Target: Thioesterase, from Pseudomonadota (possibly one domain of it): MEAIQDAISSIDTLQHMGLEILEANDNRLHIRMPKEGNTNHLGGVYAGAIFTLAEFPFGMMYVAKIGLSEMVPVVGEMTIRYLAPASGDLFVDIQVSDDEWDQIVQGTREKGKLKLEREIEVKDADGNVNSIIKATYFSLMLPK
Starting binder, a nanobody (VHH), numbered straight along the chain rather than by an antibody scheme: EVQLVESGGGLVQAGGSLRLSCVASGIGFISYVMAWYRQPPGNERDWVATIDYFGPESADSVKGRFTVSRDNAKNTLYLQMNSLEPEDTATYYCWDVIEEIWGQGTLVTVSS

Backbone model:
Amino acid sequence: MEAIQDAISSIDTLQHMGLEILEANDNRLHIRMPKEGNTNHLGGVYAGAIFTLAEFPFGMMYVAKIGLSEMVPVVGEMTIRYLAPASGDLFVDIQVSDDEWDQIVQGTREKGKLKLEREIEVKDADGNVNSIIKATYFSLMLPK
Amino acid sequence: EVQLVESGGGLVQAGGSLRLSCVASGIGFISYVMAWYRQPPGNERDWVATIDYFGPESADSVKGRFTVSRDNAKNTLYLQMNSLEPEDTATYYCWDVIEEIWGQGTLVTVSS
Repeated sequence: MEAIQDAISSIDTLQHMGLEILEANDNRLHIRMPKEGNTNHLGGVYAGAIFTLAEFPFGMMYVAKIGLSEMVPVVGEMTIRYLAPASGDLFVDIQVSDDEWDQIVQGTREKGKLKLEREIEVKDADGNVNSIIKATYFSLMLPK
Repeated sequence: EVQLVESGGGLVQAGGSLRLSCVASGIGFISYVMAWYRQPPGNERDWVATIDYFGPESADSVKGRFTVSRDNAKNTLYLQMNSLEPEDTATYYCWDVIEEIWGQGTLVTVSS
């Protein structure tokens, strides 16, 4: 989706990460982060880059799908567990069904502030889980 | 304690332009998600525009004429209003989505 590519390109940190969008639509955002350009001082993958890779995709999908006229997303908490050293590129694959989008919109309208919890896996090229993120977002009704 | 202060309102002829500003007073900062609202005389408050780190969205009624932007170095939210019409007459408010606070408002009057 061109809107997501444009948003990534407009954010300096994300642009510098060299991200490759593998698929982007209302229901899926699949991204590769190259190891090159995201290394720490010891030649491994910088832990902050892994966190950033996991952090930004859901908010972008939310804004692209729902917009900002009625409700908005806010990051509450994110906890990351780094399970293995990264030896290469890392991937995130966020999938949100149409039913899940509907539940977010309906729940936000009903409650005013809807807590959303997601578990996000960052995987290597072989499909092995490198890191696990437990994310808490809030979907907030804008005032009338 | 943070207070939002709008400025830049006034009387303008139809077809004219104004730029509204919203700044946090004291040592506070405006949040990364901010919105503009307006309340026409004798009517309910209407959403005008929202901006977050993915960029802005504006109401259909002002799309193409109003632009929301921010300057984080100046801790300021802006609303550029072009091609103003008498129906744009309202008190304009900024809303900090995270702190859940309103500004006091700035009056815009568009004469025909």

Every structure, contact and change in binding described here is computed, and none has been measured. "The reference" means the best design so far, which at first is the starting binder.

## Phe54 to Leu with Glu57 to Leu

For the variant carrying Phe54 to Leu and Glu57 to Leu, predicted affinity for the target falls far below the reference. Both residues sit in CDR2. In the reference, Phe54 lies against the target's Ile11, Gly59, Met60 and Val63, a largely greasy patch, while the side chain of Glu57 hydrogen-bonds to the backbone of Leu68 and also rests against that residue. With both changed to leucine, the model no longer places either side chain reliably, so there are no new contacts to compare. One plausible reason is that leucine has no polar group with which to replace the hydrogen bond from position 57. The two edits came together, so the loss cannot be assigned to either. The reference stays as it was.

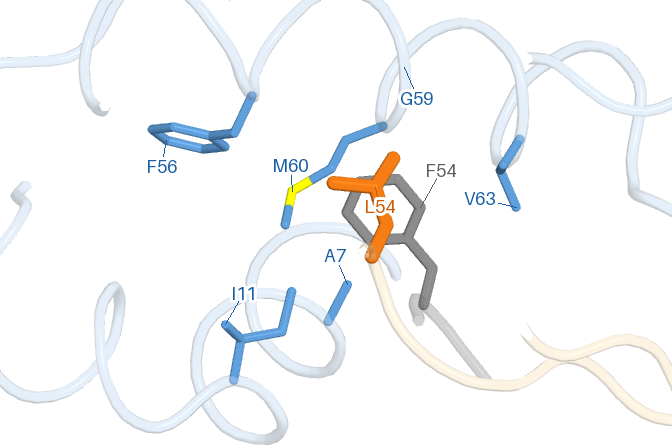
Phe54 to Leu, with target residues Ala7, Ile11, Phe56, Gly59, Met60 and Val63; the old side chain is gray, the new one orange and the target's residues blue. Only one of the repeated predictions is pictured each time, with dashes for its possible hydrogen bonds; some don't hold up in repeat predictions, and the text doesn't count them.

## Tyr53 to Trp

Where Tyr53 to Trp is made, this binder's predicted affinity is preserved. Position 53 is in CDR2, next to Phe54. The reference tyrosine touches the target's Ile11; the tryptophan leans on Glu55 instead. One single-residue contact is exchanged for another, and both side chains are large and aromatic, which may be why the prediction hardly moves. The extra size of tryptophan earns nothing visible here. The edit is not carried forward.

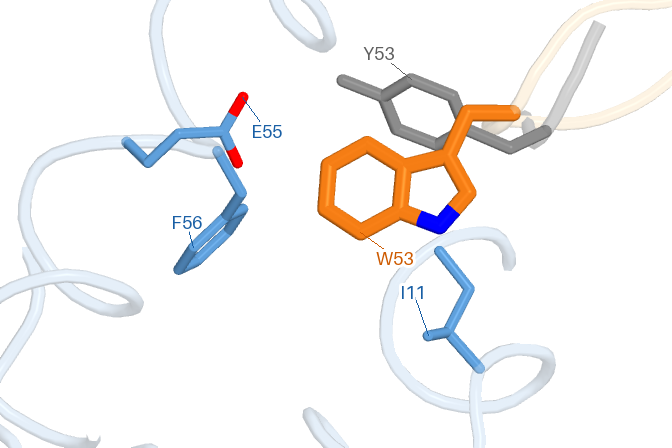
Tyr53 to Trp, with target residues Ile11, Glu55 and Phe56.

## Phe54 to Tyr

The binder with Phe54 to Tyr is predicted to outbind the reference, by a plain margin. This is position 54 again, now changed alone and to a side chain that keeps the aromatic ring. Tyr54 still covers the target's Gly59, Met60 and Val63. It gives up Ile11 and gains Pro73, so it now spans helix residues and a strand residue. Tyrosine is phenylalanine plus a hydroxyl group, and the likely benefit is that it keeps the ring's greasy contacts while tolerating more polar surroundings. The model shows no hydrogen bond from it at this stage, so that remains an inference. Tyr54 joins the reference.

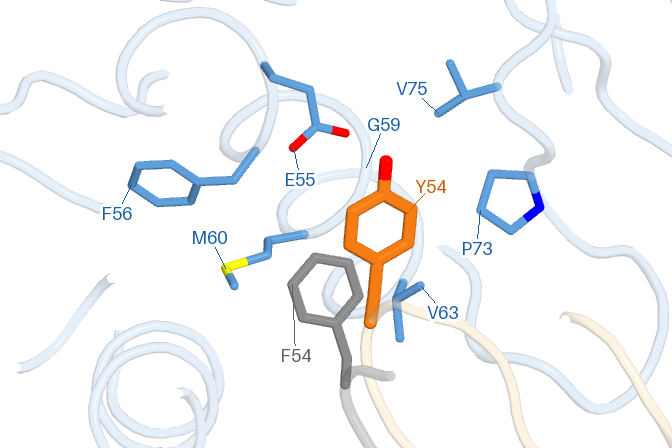
Phe54 to Tyr, with target residues Glu55, Phe56, Gly59, Met60, Val63, Pro73 and Val75.

## Val33 to Gly with Trp95 to Phe

For the variant with Val33 to Gly and Trp95 to Phe, predicted affinity relative to the reference stays level. Val33, in CDR1, touches the target's Val72; glycine, with no side chain, makes no lasting contact. In CDR3, Trp95 rests on Pro143, and the smaller Phe95 does the same. Tyr54 also picks up a contact with Phe56. The aromatic contact with proline survives the loss of size, and the Val33 contact seems dispensable in this pairing, although one edit could be hiding a small effect of the other. The reference is unchanged.

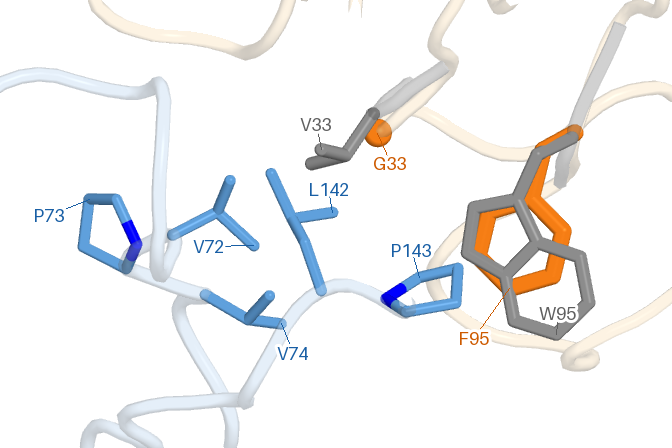
Val33 to Gly and Trp95 to Phe, with target residues Val72, Pro73, Val74, Leu142 and Pro143.

## Tyr32 to Ile with Trp95 to Phe

Where Tyr32 to Ile and Trp95 to Phe are made together, this binder's affinity is again predicted to hold steady. Tyr32 belongs to CDR1. In the reference it lies against the target's Val74, and its side chain hydrogen-bonds to the backbone of Val75. Isoleucine cannot make that bond and finds no stable contact of its own. Phe95 keeps the contact with Pro143, as before. The contacts alone would suggest a loss, and they do not explain why none is predicted. Neither edit is kept.

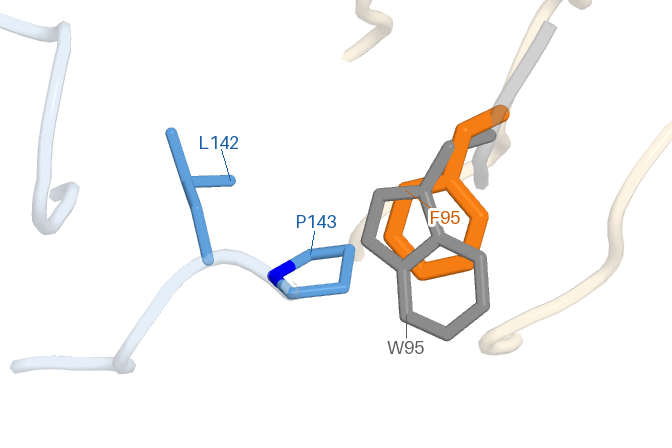
Trp95 to Phe, with target residues Leu142 and Pro143.

## Val33 to Ala with Ile98 to Leu

The binder with Val33 to Ala and Ile98 to Leu is predicted to bind better than the reference, a plain gain. Ala33 gives up Val72 and only grazes Val74. Leu98, in CDR3, stays against Val74 just as Ile98 did. The neighborhood shifts too: Val97 leaves Leu142 and settles on Val72, while Tyr54 adds Val75. A possible reading is that the smaller alanine frees space on Val72 for Val97, exchanging one greasy contact for another. Since the edits were made together, the credit cannot be divided between them. Both enter the reference.

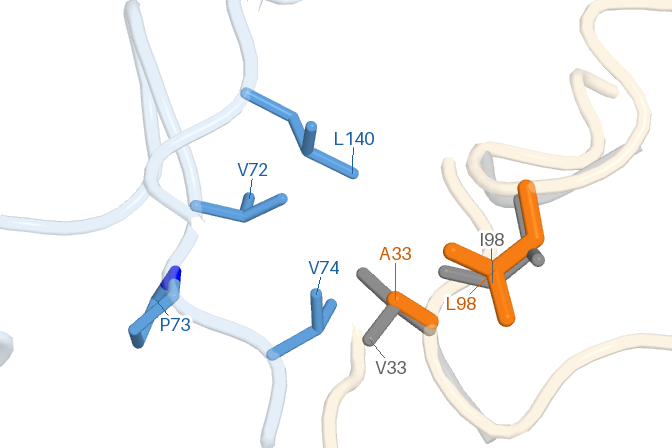
Val33 to Ala and Ile98 to Leu, with target residues Val72, Pro73, Val74 and Leu140.

## Pro56 to Thr

For the Pro56 to Thr variant, predicted affinity for the target rises plainly above the reference. Position 56 is in CDR2, directly before Glu57. Proline makes only slight contact with the target's Leu68, and threonine does no more. The one other recorded change is a loss, as Glu57 no longer touches Gly67. The contacts therefore do not account for the gain. Proline is more rigid than threonine, so an effect on the loop itself is conceivable, but nothing in the model confirms it. Thr56 is carried forward.

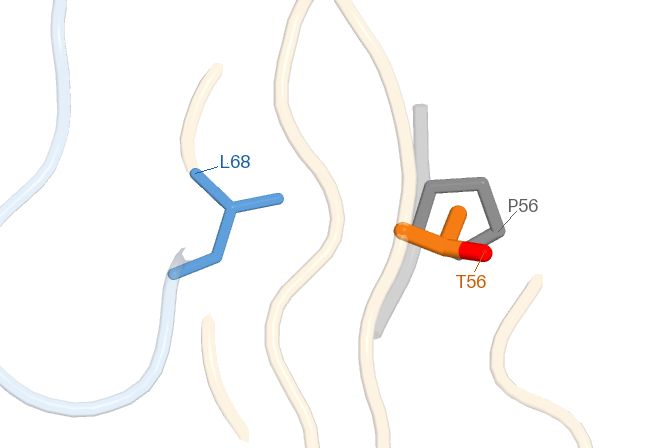
Pro56 to Thr, with target residue Leu68.

## Asp52 to Ser

Where Asp52 to Ser is made, this binder's predicted affinity is maintained. Asp52, in CDR2, lies against the target's Leu68 and Pro73. The smaller, uncharged serine keeps Leu68 but loses Pro73, and Tyr54 drops its contact with Val75. These are modest losses at the edge of greasy residues, where a negative charge probably contributes little, which fits a prediction that barely changes. The reference keeps Asp52.

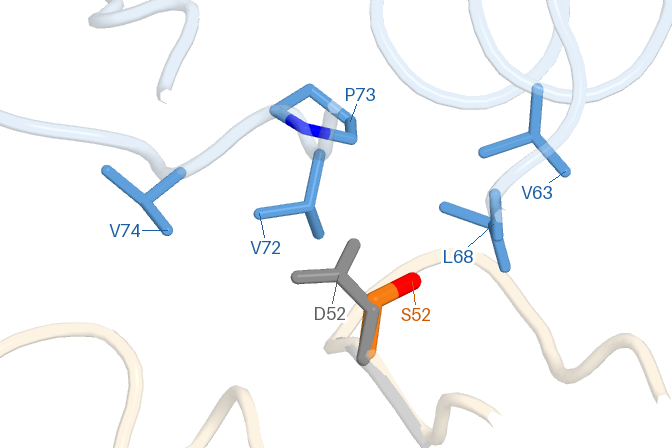
Asp52 to Ser, with target residues Val63, Leu68, Val72, Pro73 and Val74.

## Glu57 to Asp

The binder with Glu57 to Asp is predicted to match the reference. Aspartate carries the same charge on a shorter side chain. Like glutamate, it hydrogen-bonds to the backbone of the target's Leu68 and rests against the same residue. With charge and contacts both retained, a level result is what one would expect. The edit is not adopted.

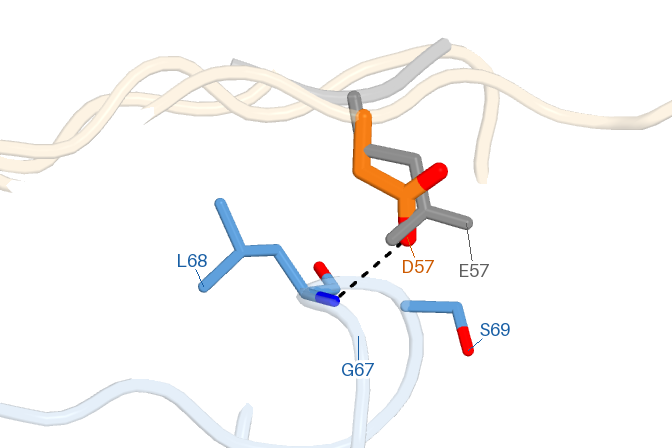
Glu57 to Asp, with target residues Gly67, Leu68 and Ser69.

## Tyr54 to Gly

For the Tyr54 to Gly variant, affinity is predicted to drop far below the reference. By this point Tyr54 is heavily engaged: it hydrogen-bonds to the target's Glu55 and lies against Phe56, Gly59, Pro73 and Val75. Glycine leaves only faint contact with Met60 and Val63. The simplest explanation is the loss of the whole aromatic side chain, along with its polar group. Because this edit stands alone, it is clear evidence that the side chain at position 54 matters in the model. The reference keeps Tyr54.

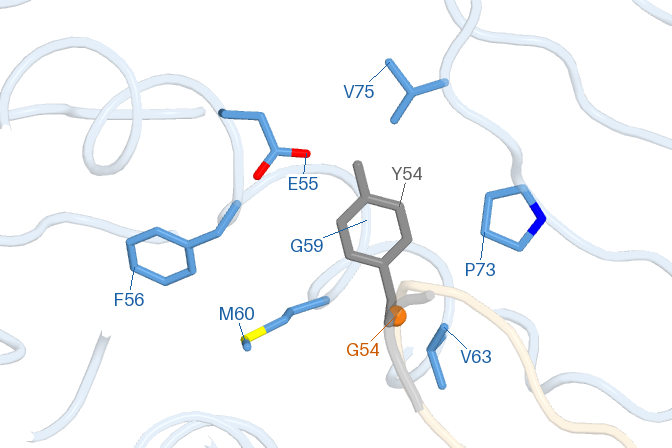
Tyr54 to Gly, with target residues Glu55, Phe56, Gly59, Met60, Val63, Pro73 and Val75.

## Gly55 to Tyr with Val97 to Met

Where Gly55 to Tyr and Val97 to Met are made, this binder's predicted affinity slips a long way. Gly55, in CDR2, only skims Leu68. Tyr55 reaches the target's Ala3, Ala7, Met60 and Val63, and its side chain hydrogen-bonds to the backbone of Met60. In CDR3, Met97 keeps Val72 and Leu140 and adds Val74, while Trp95 gains Leu142. Against that, Tyr32 loses its hydrogen bond to the backbone of Val75, and Tyr54 loses Pro73 and Val75. A bulky side chain in place of glycine may well disturb its neighbors, at a cost the new contacts do not repay. The edits were not separated, so Met97 may share the blame. Neither is carried forward.

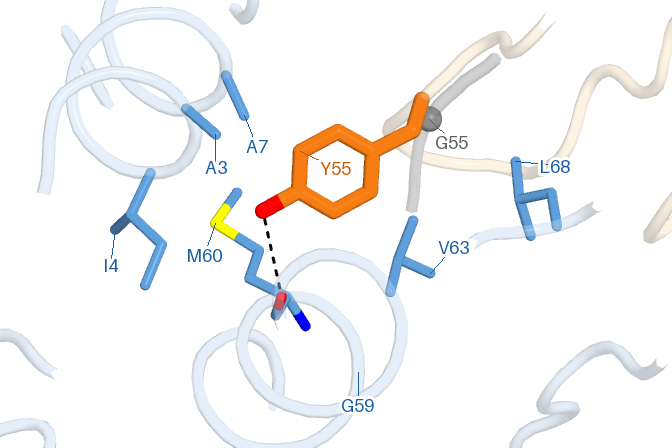
Gly55 to Tyr, with target residues Ala3, Ile4, Ala7, Gly59, Met60, Val63 and Leu68.

## Asp52 to Tyr

The binder with Asp52 to Tyr is predicted to underperform the reference, plainly though not drastically. Tyr52 keeps Leu68 and Pro73, adds Val63 and Val72, and hydrogen-bonds through its side chain to the backbone of Pro73. Judged at this position alone, that looks like an improvement. Tyr54, however, is displaced: it loses its hydrogen bond to Glu55 and its contacts with Gly59 and Pro73, and turns to Ala7, Ile11 and the backbone of Gly59. The likely problem is size, with the new ring competing with Tyr54 for the same surface. Asp52 remains in the reference.

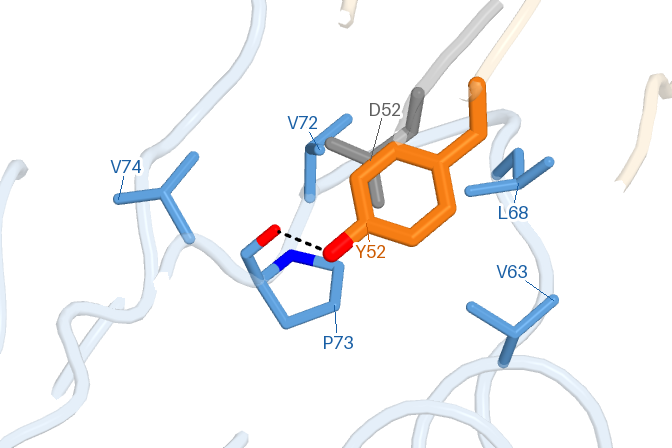
Asp52 to Tyr, with target residues Val63, Leu68, Val72, Pro73 and Val74.

## Tyr53 to Ile

For the Tyr53 to Ile variant, predicted affinity relative to the reference stays level. In the current reference Tyr53 touches the target's Glu55; isoleucine gives that up and only brushes Val75. Tryptophan at this position was also neutral, so neither an aromatic ring nor the contact with Glu55 appears essential here. The reference keeps Tyr53.

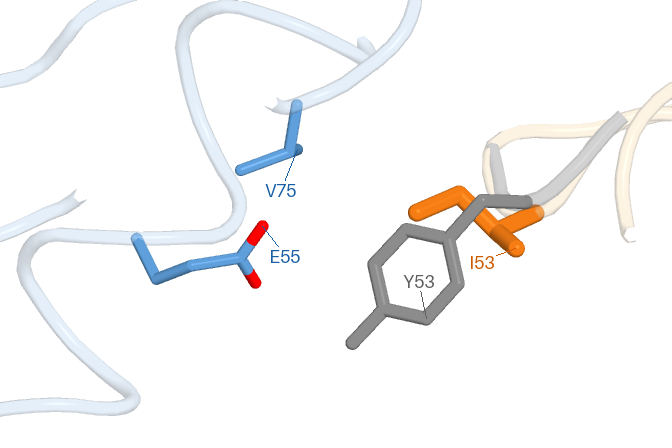
Tyr53 to Ile, with target residues Glu55 and Val75.

## Glu57 to Gln

Where Glu57 to Gln is made, this binder's affinity is predicted to be preserved. Glutamine is close to glutamate in size but has no charge. Its side chain still hydrogen-bonds to the backbone of Leu68 and rests against that residue. Together with the aspartate result, this suggests that the polar contact matters more than the negative charge. The edit is not taken up.

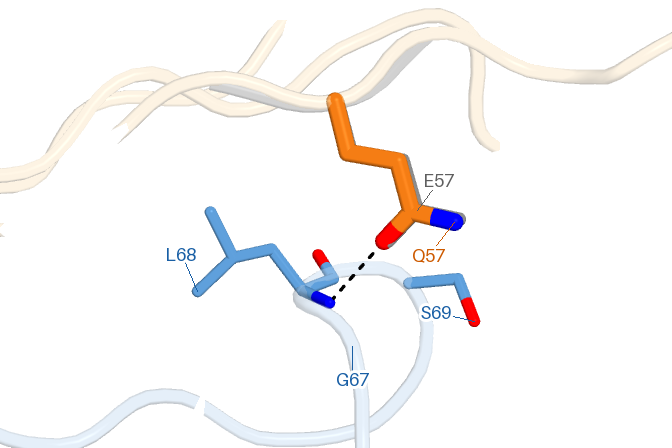
Glu57 to Gln, with target residues Gly67, Leu68 and Ser69.

## Ile30 to Leu with Asp52 to Ser

The binder with Ile30 to Leu and Asp52 to Ser is predicted to match the reference. Ile30, in CDR1, has no lasting contact with the target, and neither does Leu30. Ser52 again keeps Leu68 and loses Pro73, and this time Tyr54 also drops Pro73. Serine alone was neutral here too, and swapping one greasy side chain for another of equal size away from the target would be expected to change little. The reference stands.

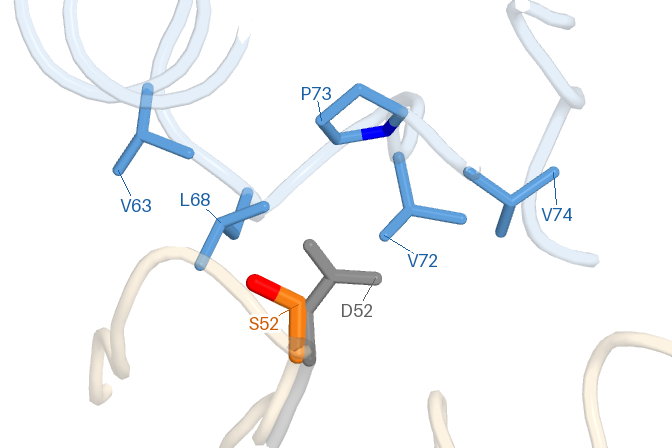
Asp52 to Ser, with target residues Val63, Leu68, Val72, Pro73 and Val74.

## The best design

The best design overall is the one completed by Pro56 to Thr. It differs from the starting binder by Val33 to Ala, Phe54 to Tyr, Pro56 to Thr and Ile98 to Leu. It is predicted to bind far better than the start, and its interface is modelled with confidence.

Final binder: EVQLVESGGGLVQAGGSLRLSCVASGIGFISYAMAWYRQPPGNERDWVATIDYYGTESADSVKGRFTVSRDNAKNTLYLQMNSLEPEDTATYYCWDVLEEIWGQGTLVTVSS

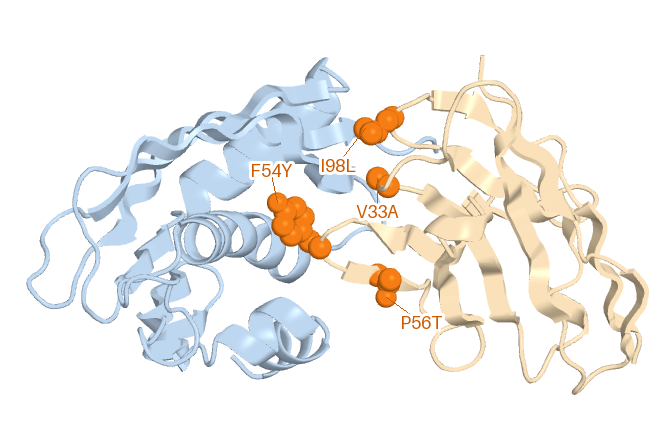
The whole final complex, with the target pale blue, the binder pale orange, and the side chains that differ from the start as orange spheres.

## What this target wants from a binder

The predictions favor a CDR2 built around Tyr54. An aromatic ring with a polar group suits the mixed surface formed by the target's Glu55, Phe56, Gly59, Pro73 and Val75, and removing that side chain is costly. Position 57 calls for a polar side chain that can hydrogen-bond to the backbone of Leu68. Glutamate, aspartate and glutamine all serve, while leucine was tried only alongside a change at 54 and remains suspect rather than proven harmful.

Around Tyr54, crowding is the thing to avoid. Position 52 accepts aspartate or serine but not tyrosine, and a tyrosine at 55 looks risky, though it was tested only with Met97. New contacts do not help if they cost Tyr54 its own. Position 53 is tolerant. Threonine is favored over proline at 56, for reasons the contacts do not show.

In CDR1 and CDR3, the target's Val72, Val74 and Leu140 offer a greasy strand surface that suits Val97 and Leu98, with a small residue such as alanine at 33. The benefits of Ala33 and Leu98 have not been separated. An aromatic at 95, either tryptophan or phenylalanine, suits Pro143. Tyr32 makes good contacts, yet its replacement was neutral in the one pairing tried. Tyr37, Trp47, Thr50 and Trp102 also touch the target in the final model; none was varied, so keeping them is the cautious choice.